# Interface mutations in a minibinder for an actinomycete nucleoid DNA-binding protein

The starting design was a 67-residue minibinder that laid two helices against a nucleoid DNA-binding protein from Actinomycetes.

Target sequence: MSRSSGQAMETGTSRRINKREFISRAARRSGLSIKTMSQAHQALMGELIDSVAGGDVVVLNGFGRFYRQDHKGHKVRFGKESVSDYSVLKFSASRSVNRSLDACHGVLDGITETRREFAVV

Starting sequence: MSDTDIEWLNFLRLALKAQAARKRRRAKEENGDGSISEETKKEIRQLLKSAEEIAKEYRKALEEKKQ

Modelled complex:
């Protein structure tokens, strides 16, 4: 019966934006052609991945940092090579980005008990 | 335009220039005599043209931010 919509402050239905639409929006926002933005996006992502794969931490001021997190393989399972060593690209947002995400919450911080009451009161 | 938007323009510009430089280096290494094919030259020119388009928007945004 109950339909979990995720976290209480999450939108119930978030829209998925693919790469094509994201690039189009970025081009419009910046005044650049879609072709130029697409080329720049490809170059940026390639440089990011190559740098992180090489062990660098990529710090974009005002946005966050990207880094590689290594994981040791798990091969204690009998008779199976299920997992070798692997790496994952990680991102840690800057404080300014997180503060921007909290803008609506920051405006309402003075009534935190009021927010709490939406389910009880 | 936010500070974050301005930083992204600069990152995009630099990434395109880095890609053009890398492409030029690899093409020279592959040919042994340091020559670069006309098709590769065209690709490098296109990357640099896009970087210049971004550079113009970047400079414009910096000027607008100062005012």
């Amino acid at each position: 019966m109950s339909r979990s919509s995720g976290q209480a402050m999450e939108t119930g239905t978030s829209r998925r934006i693919n790469k094509r639409e994201f690039i189009s929006r970025a081009a419009r926002r910046s005044g650049l052609s879609i072709k130029t933005m697409s080329q720049a996006h490809q170059a940026l992502m390639g440089e990011l991945i190559d740098s992180v794969a090489g062990g660098d931490v990529v710090v974009l001021n005002g946005f966050g940092r990207f880094y590689r997190q290594d994981h040791k393989g798990h091969k204690v399972r009998f008779g199976k090579e299920s997992v070798s060593d692997y790496s994952v690209l990680k991102f840690s947002a800057s404080r300014s980005v997180n503060r921007s995400l909290d803008a609506c919450h920051g405006v309402l911080d003075g009534i935190t008990e009021t927010r709490r009451e939406f389910a009880v009161v | 335009m936010s500070d974050t938007d301005i930083e992204w323009l600069n990152f995009l510009r630099l990434a395109l220039k880095a890609q053009a430089a890398r492409k030029r280096r690899r093409a020279k290494e592959e040919n042994g005599d340091g020559s670069i094919s006309e098709e590769t030259k065209k690709e490098i020119r296109q990357l640099l043209k896009s970087a210049e388009e971004i550079a113009k928007e970047y400079r414009k945004a910096l000027e607008e931010k100062k005012q």

Binder helix 1 presented Trp8, Phe11, Leu12, Ala15 and Leu16 to a largely hydrophobic target surface that included Met37, Ala40, Ala43, Leu44, Leu60 and Phe63. Salt bridges flanked this patch, joining binder Asp5 to target Arg29 and binder Arg22 to target Glu47. Helix 2 ran past target Leu32, Thr36 and Gln39.

Every structure and binding effect described here was predicted by computation, not measured. Each variant was made from, and compared with, the best design so far, termed the incumbent.

## 1. F11V, E53F and I54M

Binder Phe11 rested on target Leu60, while Glu53 and Ile54 met target Leu32 and Thr36. The glutamate also hydrogen-bonded to target Thr36 and the Ser33 backbone. Incorporating F11V, E53F and I54M was predicted to reduce affinity. No reliable pose emerged, though phenylalanine could not have supplied the glutamate's hydrogen bonds.

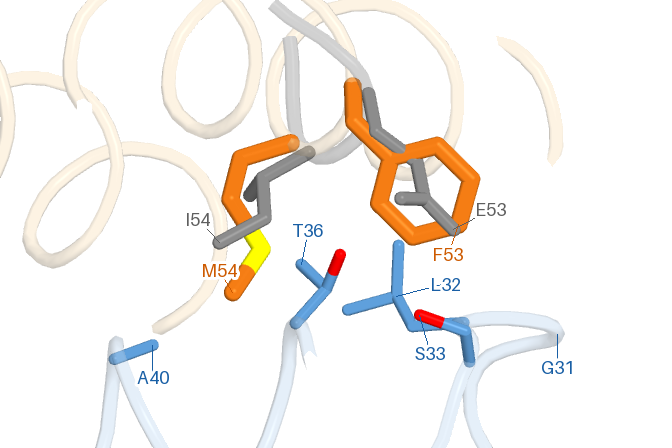
E53F and I54M overlaid on the earlier pose, with old side chains gray, new ones orange, and target residues, including Leu32 and Thr36, blue. Only one of the repeated predictions is pictured each time, with dashes for its possible hydrogen bonds; some don't hold up in repeat predictions, and the text doesn't count them.

## 2. M1Y, L16Y and E57L

Binder Met1 grazed target Arg29 and Ser30, Leu16 covered target Gln39, Ala40 and Ala43, and Glu57 met target Leu32. In the model, this mutant looked like a step backward. Its placement was uncertain, but tyrosine may have been too bulky against the two alanines.

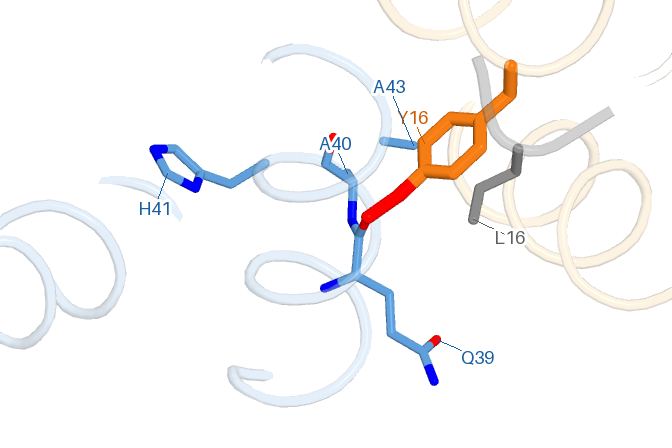
L16Y beside target Gln39, Ala40 and Ala43.

## 3. D5Y and Q46T

Binder Asp5 paired with target Arg29, whereas Gln46 only skimmed target Lys35 and Gln39. The computed outcome of D5Y with Q46T was a loss of binding. Removal of the salt bridge was a possible cause, although the new contacts could not be established.

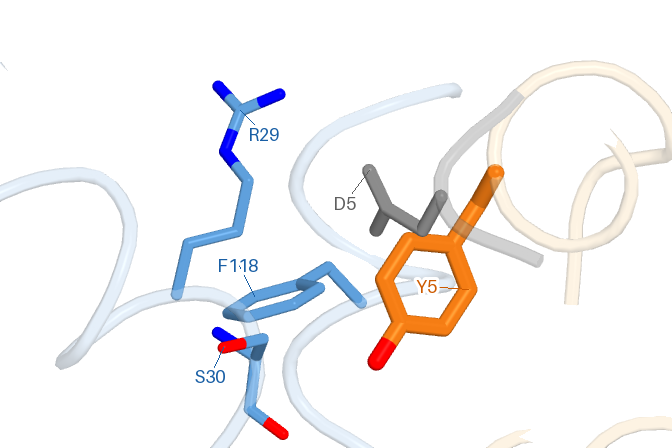
D5Y near target Arg29 and Ser30.

## 4. L12M, R22G and E53D

Binder Leu12 sat among target Met37, Ala40 and Leu44, Arg22 paired with target Glu47, and Glu53 hydrogen-bonded to target Ser33 and Thr36. The modelled interface after these mutations was plausibly less stable. The pose was unresolved, but glycine would have removed a salt bridge and might have loosened the helix.

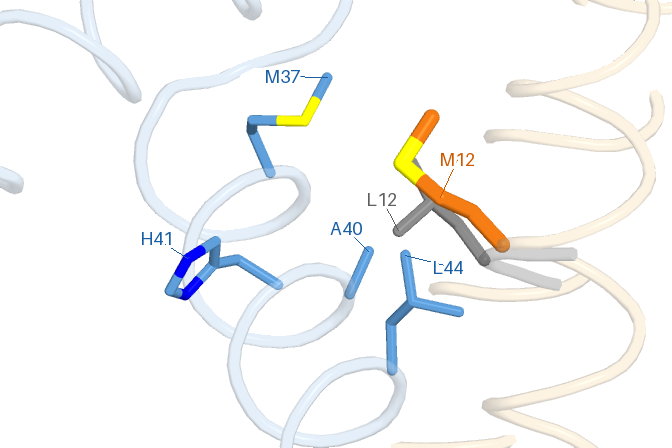
L12M among target Met37, Ala40 and Leu44.

## 5. L12F

Binder Leu12, lying against target Met37, Ala40 and Leu44, was next mutated alone. The L12F variant was predicted to bind the target better and became the incumbent. Phenylalanine kept the same partners and probably filled the hydrophobic space between them more fully, although binder Ser50 lost contact with target Thr36.

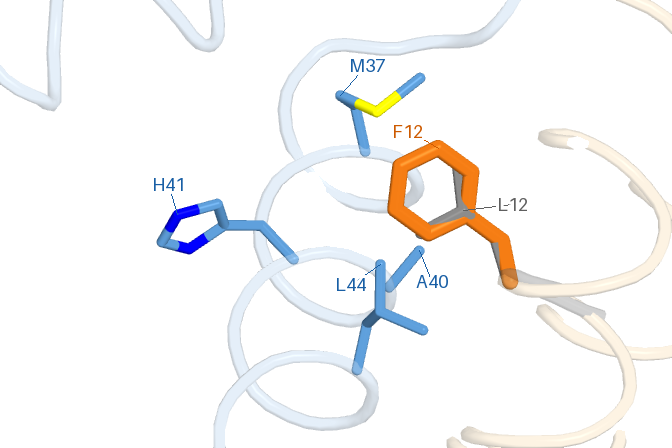
L12F among target Met37, Ala40 and Leu44.

## 6. L47N

Leu47, on binder helix 2, made only glancing contact with target Gln39. Incorporating L47N was predicted to boost affinity, and it was carried forward. The asparagine had no persistent partner on the target, so the contacts did not explain the gain.

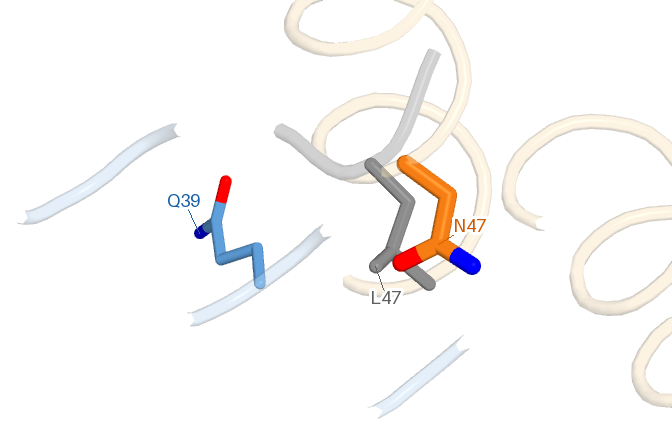
L47N near target Gln39.

## 7. E53Q

Binder Glu53 now leaned against target Thr36 and hydrogen-bonded to it. The E53Q mutant looked essentially unchanged in predicted binding and was not retained. Glutamine preserved the hydrogen bond, suggesting that this interaction did not require a negative charge.

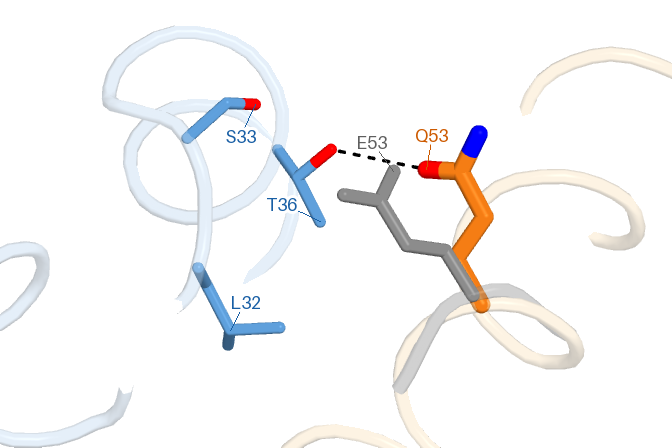
E53Q beside target Leu32, Ser33 and Thr36.

## 8. S2R, W8R and E57M

Binder Ser2 had no lasting target contact, Trp8 nestled against target Leu44, Leu60 and Phe63, and Glu57 touched target Leu32. The predicted outcome was a large loss of binding. No dependable pose was obtained, but placing a charged arginine in the tryptophan's hydrophobic site seemed the likeliest cause.

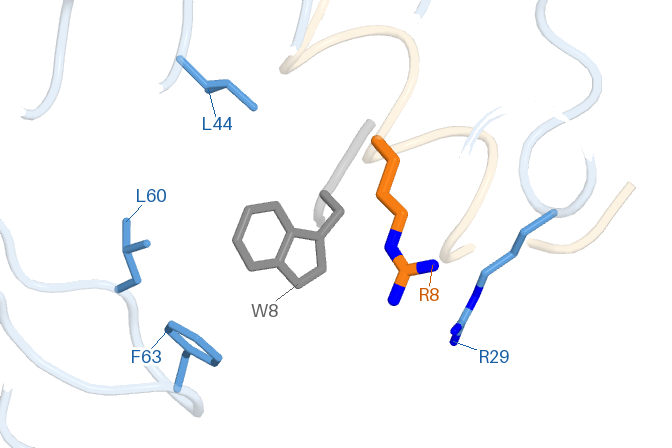
W8R with target Arg29, Leu44, Leu60 and Phe63.

## 9. L16T, Q19A and S50T

Binder Leu16 spanned target Gln39, Ala40 and Ala43, Gln19 adjoined target Ala43, and Ser50 hydrogen-bonded to target Gln39. After these mutations, the computed interface was plausibly far less stable. Its geometry remained uncertain, though shortening residues 16 and 19 together may have uncovered target Ala43.

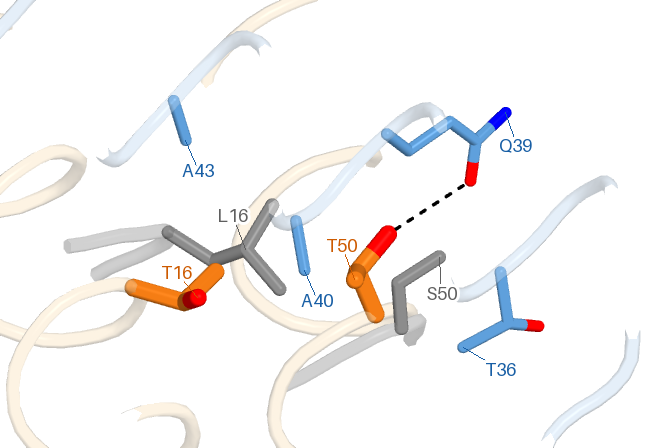
S50T and L16T near target Thr36, Gln39, Ala40 and Ala43.

## 10. E7D and W8Y

Binder Glu7 brushed the target loop at Asn61 and Gly62, while Trp8 engaged target Leu44, Leu60 and Phe63. This variant was expected to bind far worse. It could not be placed reliably. Tyrosine's smaller ring may have been a poor substitute for the indole, although E7D could also have contributed.

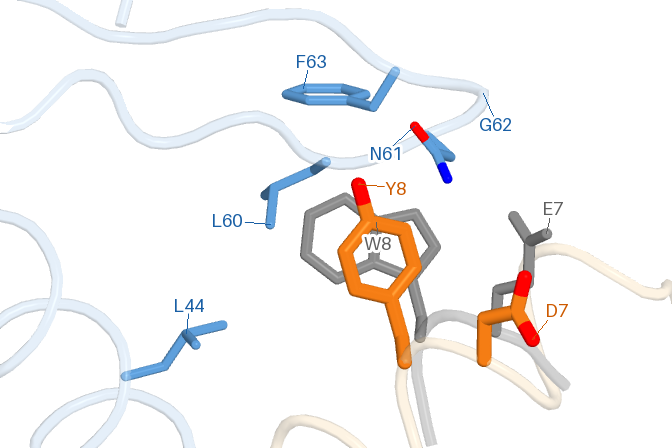
W8Y and E7D beside target Leu44, Leu60, Asn61 and Phe63.

## 11. T4F

Thr4, near the beginning of binder helix 1, made no sustained contact with the target. Incorporating T4F lowered the predicted affinity. The new ring reached target Phe63, so the contacts left the loss unexplained; additional hydrophobic contact was evidently no guarantee of improvement.

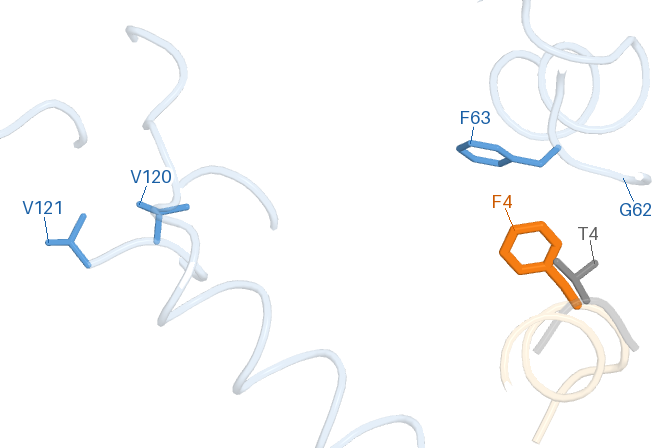
T4F near target Gly62, Phe63, Val120 and Val121.

## 12. E7Y and A18E

Binder Glu7 lay at the fringe of target Asn61 and Gly62, and Ala18 abutted target Glu47. By prediction, this mutant looked like a large step backward. Repulsion between the new glutamate and target Glu47 was a reasonable inference, but there was no trustworthy pose to support it.

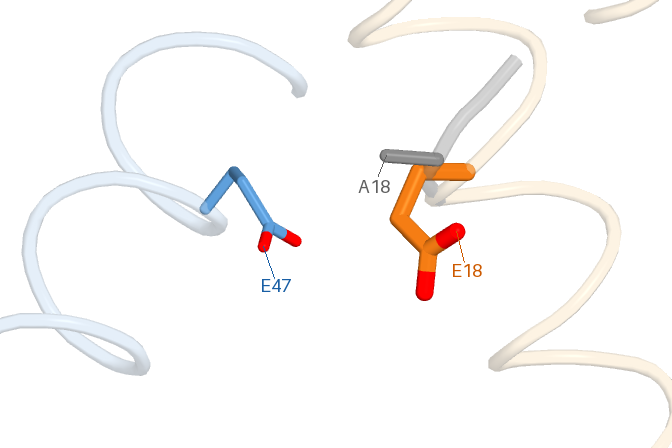
A18E beside target Glu47.

## 13. D5T and F11S

Binder Asp5 formed its salt bridge with target Arg29, and Phe11 lay over target Leu60 and Asn61. The modelled outcome was a severe loss of binding. The arrangement was unresolved, but giving up a charge pair and an aromatic contact together could account for the result.

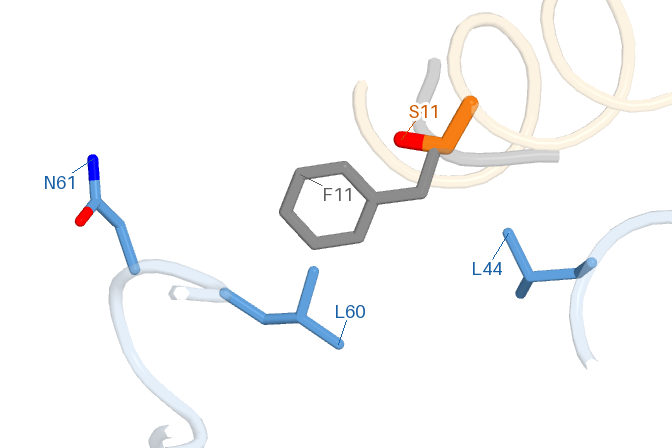
F11S near target Leu44, Leu60 and Asn61.

## 14. A15Y and R22W

Binder Ala15 fitted against target Ala43 and Leu44, while Arg22 formed salt bridges with target Glu47 and Asp50. The interface after A15Y and R22W was predicted to be much less stable. No clear pose emerged. Tyrosine probably crowded the target helix, and tryptophan could not replace arginine's charge.

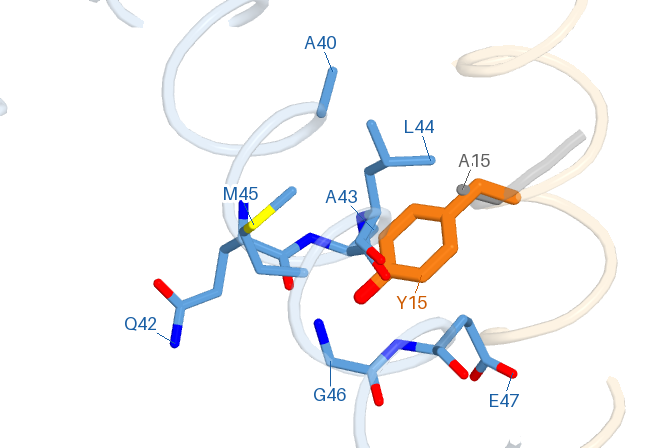
A15Y overlaid on the earlier pose, beside target Ala40, Ala43, Leu44 and Glu47.

## 15. Q46S, E53Q and E57A

On binder helix 2, Gln46 touched target Gln39, Glu53 hydrogen-bonded to target Thr36, and Glu57 met target Leu32. This variant was computed to bind better and became the incumbent. Ser46 gained a hydrogen bond to target Gln39, Gln53 retained the bond to target Thr36, and Ala57 scarcely reached target Leu32. Because E53Q alone had been neutral, the gain probably involved one or both of the other mutations.

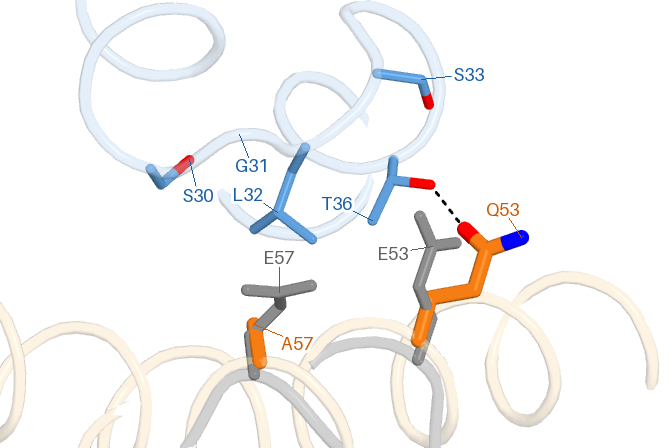
E53Q and E57A near target Leu32, Ser33 and Thr36.

## 16. Q19N

Binder Gln19 rested against target Ala43. Incorporating Q19N, which shortened the side chain by one methylene, was expected to reduce affinity. Asparagine kept that contact, leaving no obvious explanation, although its amide may have been less able to reach nearby polar groups.

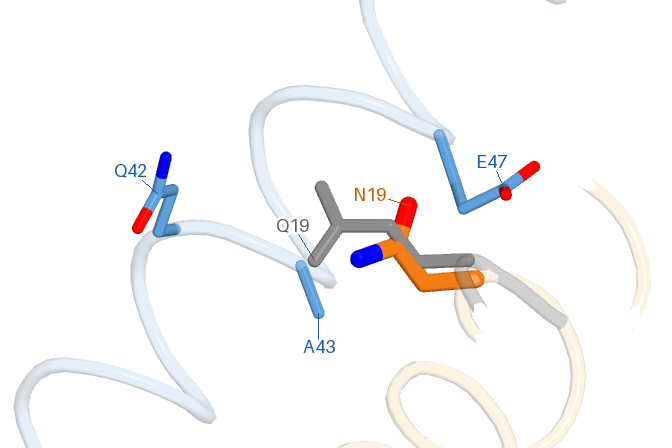
Q19N beside target Gln42, Ala43 and Glu47.

## 17. N47L and I54V

Binder Asn47 lacked a regular target partner, whereas Ile54 lay against target Leu32 and Thr36. The mutant looked like an improvement in predicted binding, and both mutations were kept. The restored Leu47 settled against target Gln39, while Val54 only grazed the isoleucine's former partners. Elsewhere, binder Gln19 gained a hydrogen bond to target Glu47, and Arg22 came to rest on target Asp50. Since removing Leu47 had earlier helped, its value may have depended on the surrounding helix 2 residues.

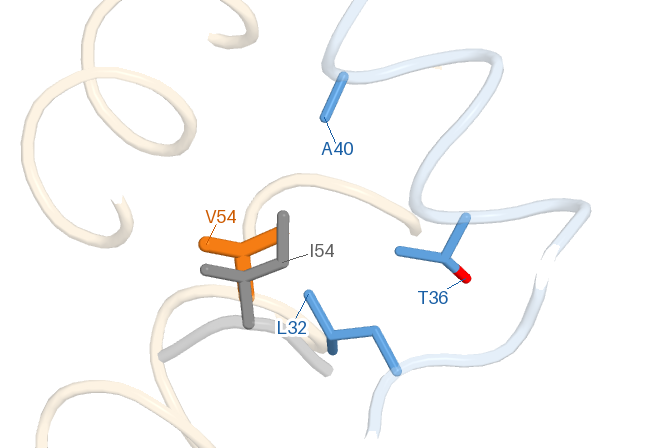
I54V near target Leu32, Thr36 and Ala40.

## 18. D5L

Binder Asp5 still lay against target Arg29 in a salt bridge. The predicted outcome of D5L was a loss of binding. Leucine made only marginal contact with target Arg29 and Ser30, and binder Met1 left target Ser30, although Phe12 gained contact with target His41. This single mutation suggested that the charge pair mattered.

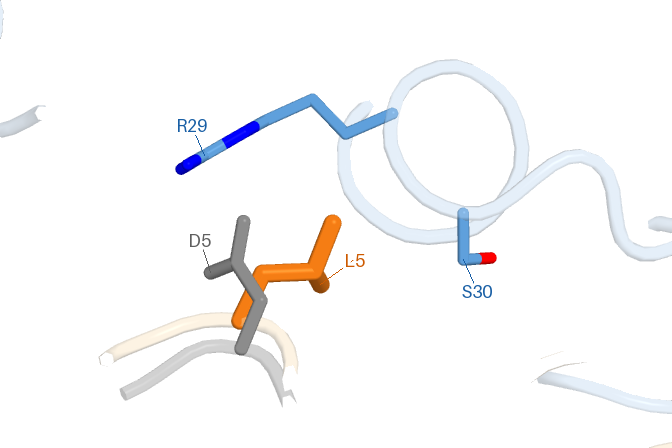
D5L beside target Arg29 and Ser30.

## The final design and the target's preferences

Variant 17 was the best overall, with far better predicted binding than the start and a confidently modelled interface. It carried L12F, Q46S, E53Q, I54V and E57A, with position 47 returned to leucine.

Final sequence: MSDTDIEWLNFFRLALKAQAARKRRRAKEENGDGSISEETKKEIRSLLKSAEQVAKAYRKALEEKKQ

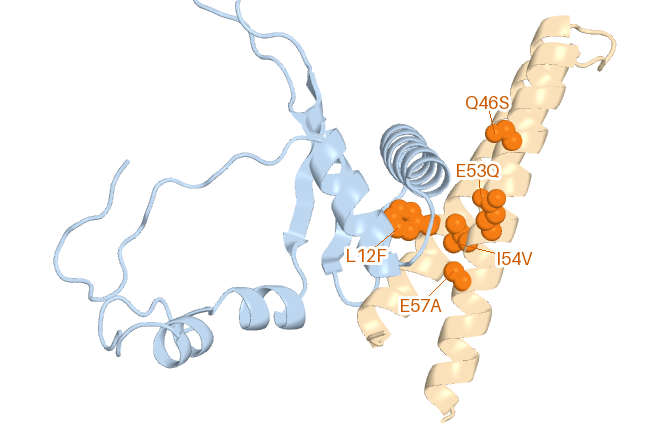
The final complex, with the target pale blue, the binder pale orange, and side chains differing from the start as orange spheres.

The predictions favored a hydrophobic face on binder helix 1: tryptophan at 8 against target Leu44, Leu60 and Phe63, phenylalanine at 11 against target Leu60, and phenylalanine at 12 against target Met37, Ala40 and Leu44. A small Ala15 and an aliphatic Leu16 completed that face, although only position 12 among these was tested alone.

Around this core, they favored an acidic residue at binder position 5 for target Arg29, and glutamine at 19 and arginine at 22 for target Glu47 and Asp50. On helix 2, neutral polar side chains served well, with Ser46 and Ser50 hydrogen-bonding to target Gln39 and Gln53 to target Thr36, while smaller residues were accommodated at 54 and 57.

The predictions disfavored variants that removed either flanking salt bridge, replaced Trp8, shrank residue 11 or 19, put aromatic bulk at 4, 15 or 16, or set an acid at 18 opposite target Glu47.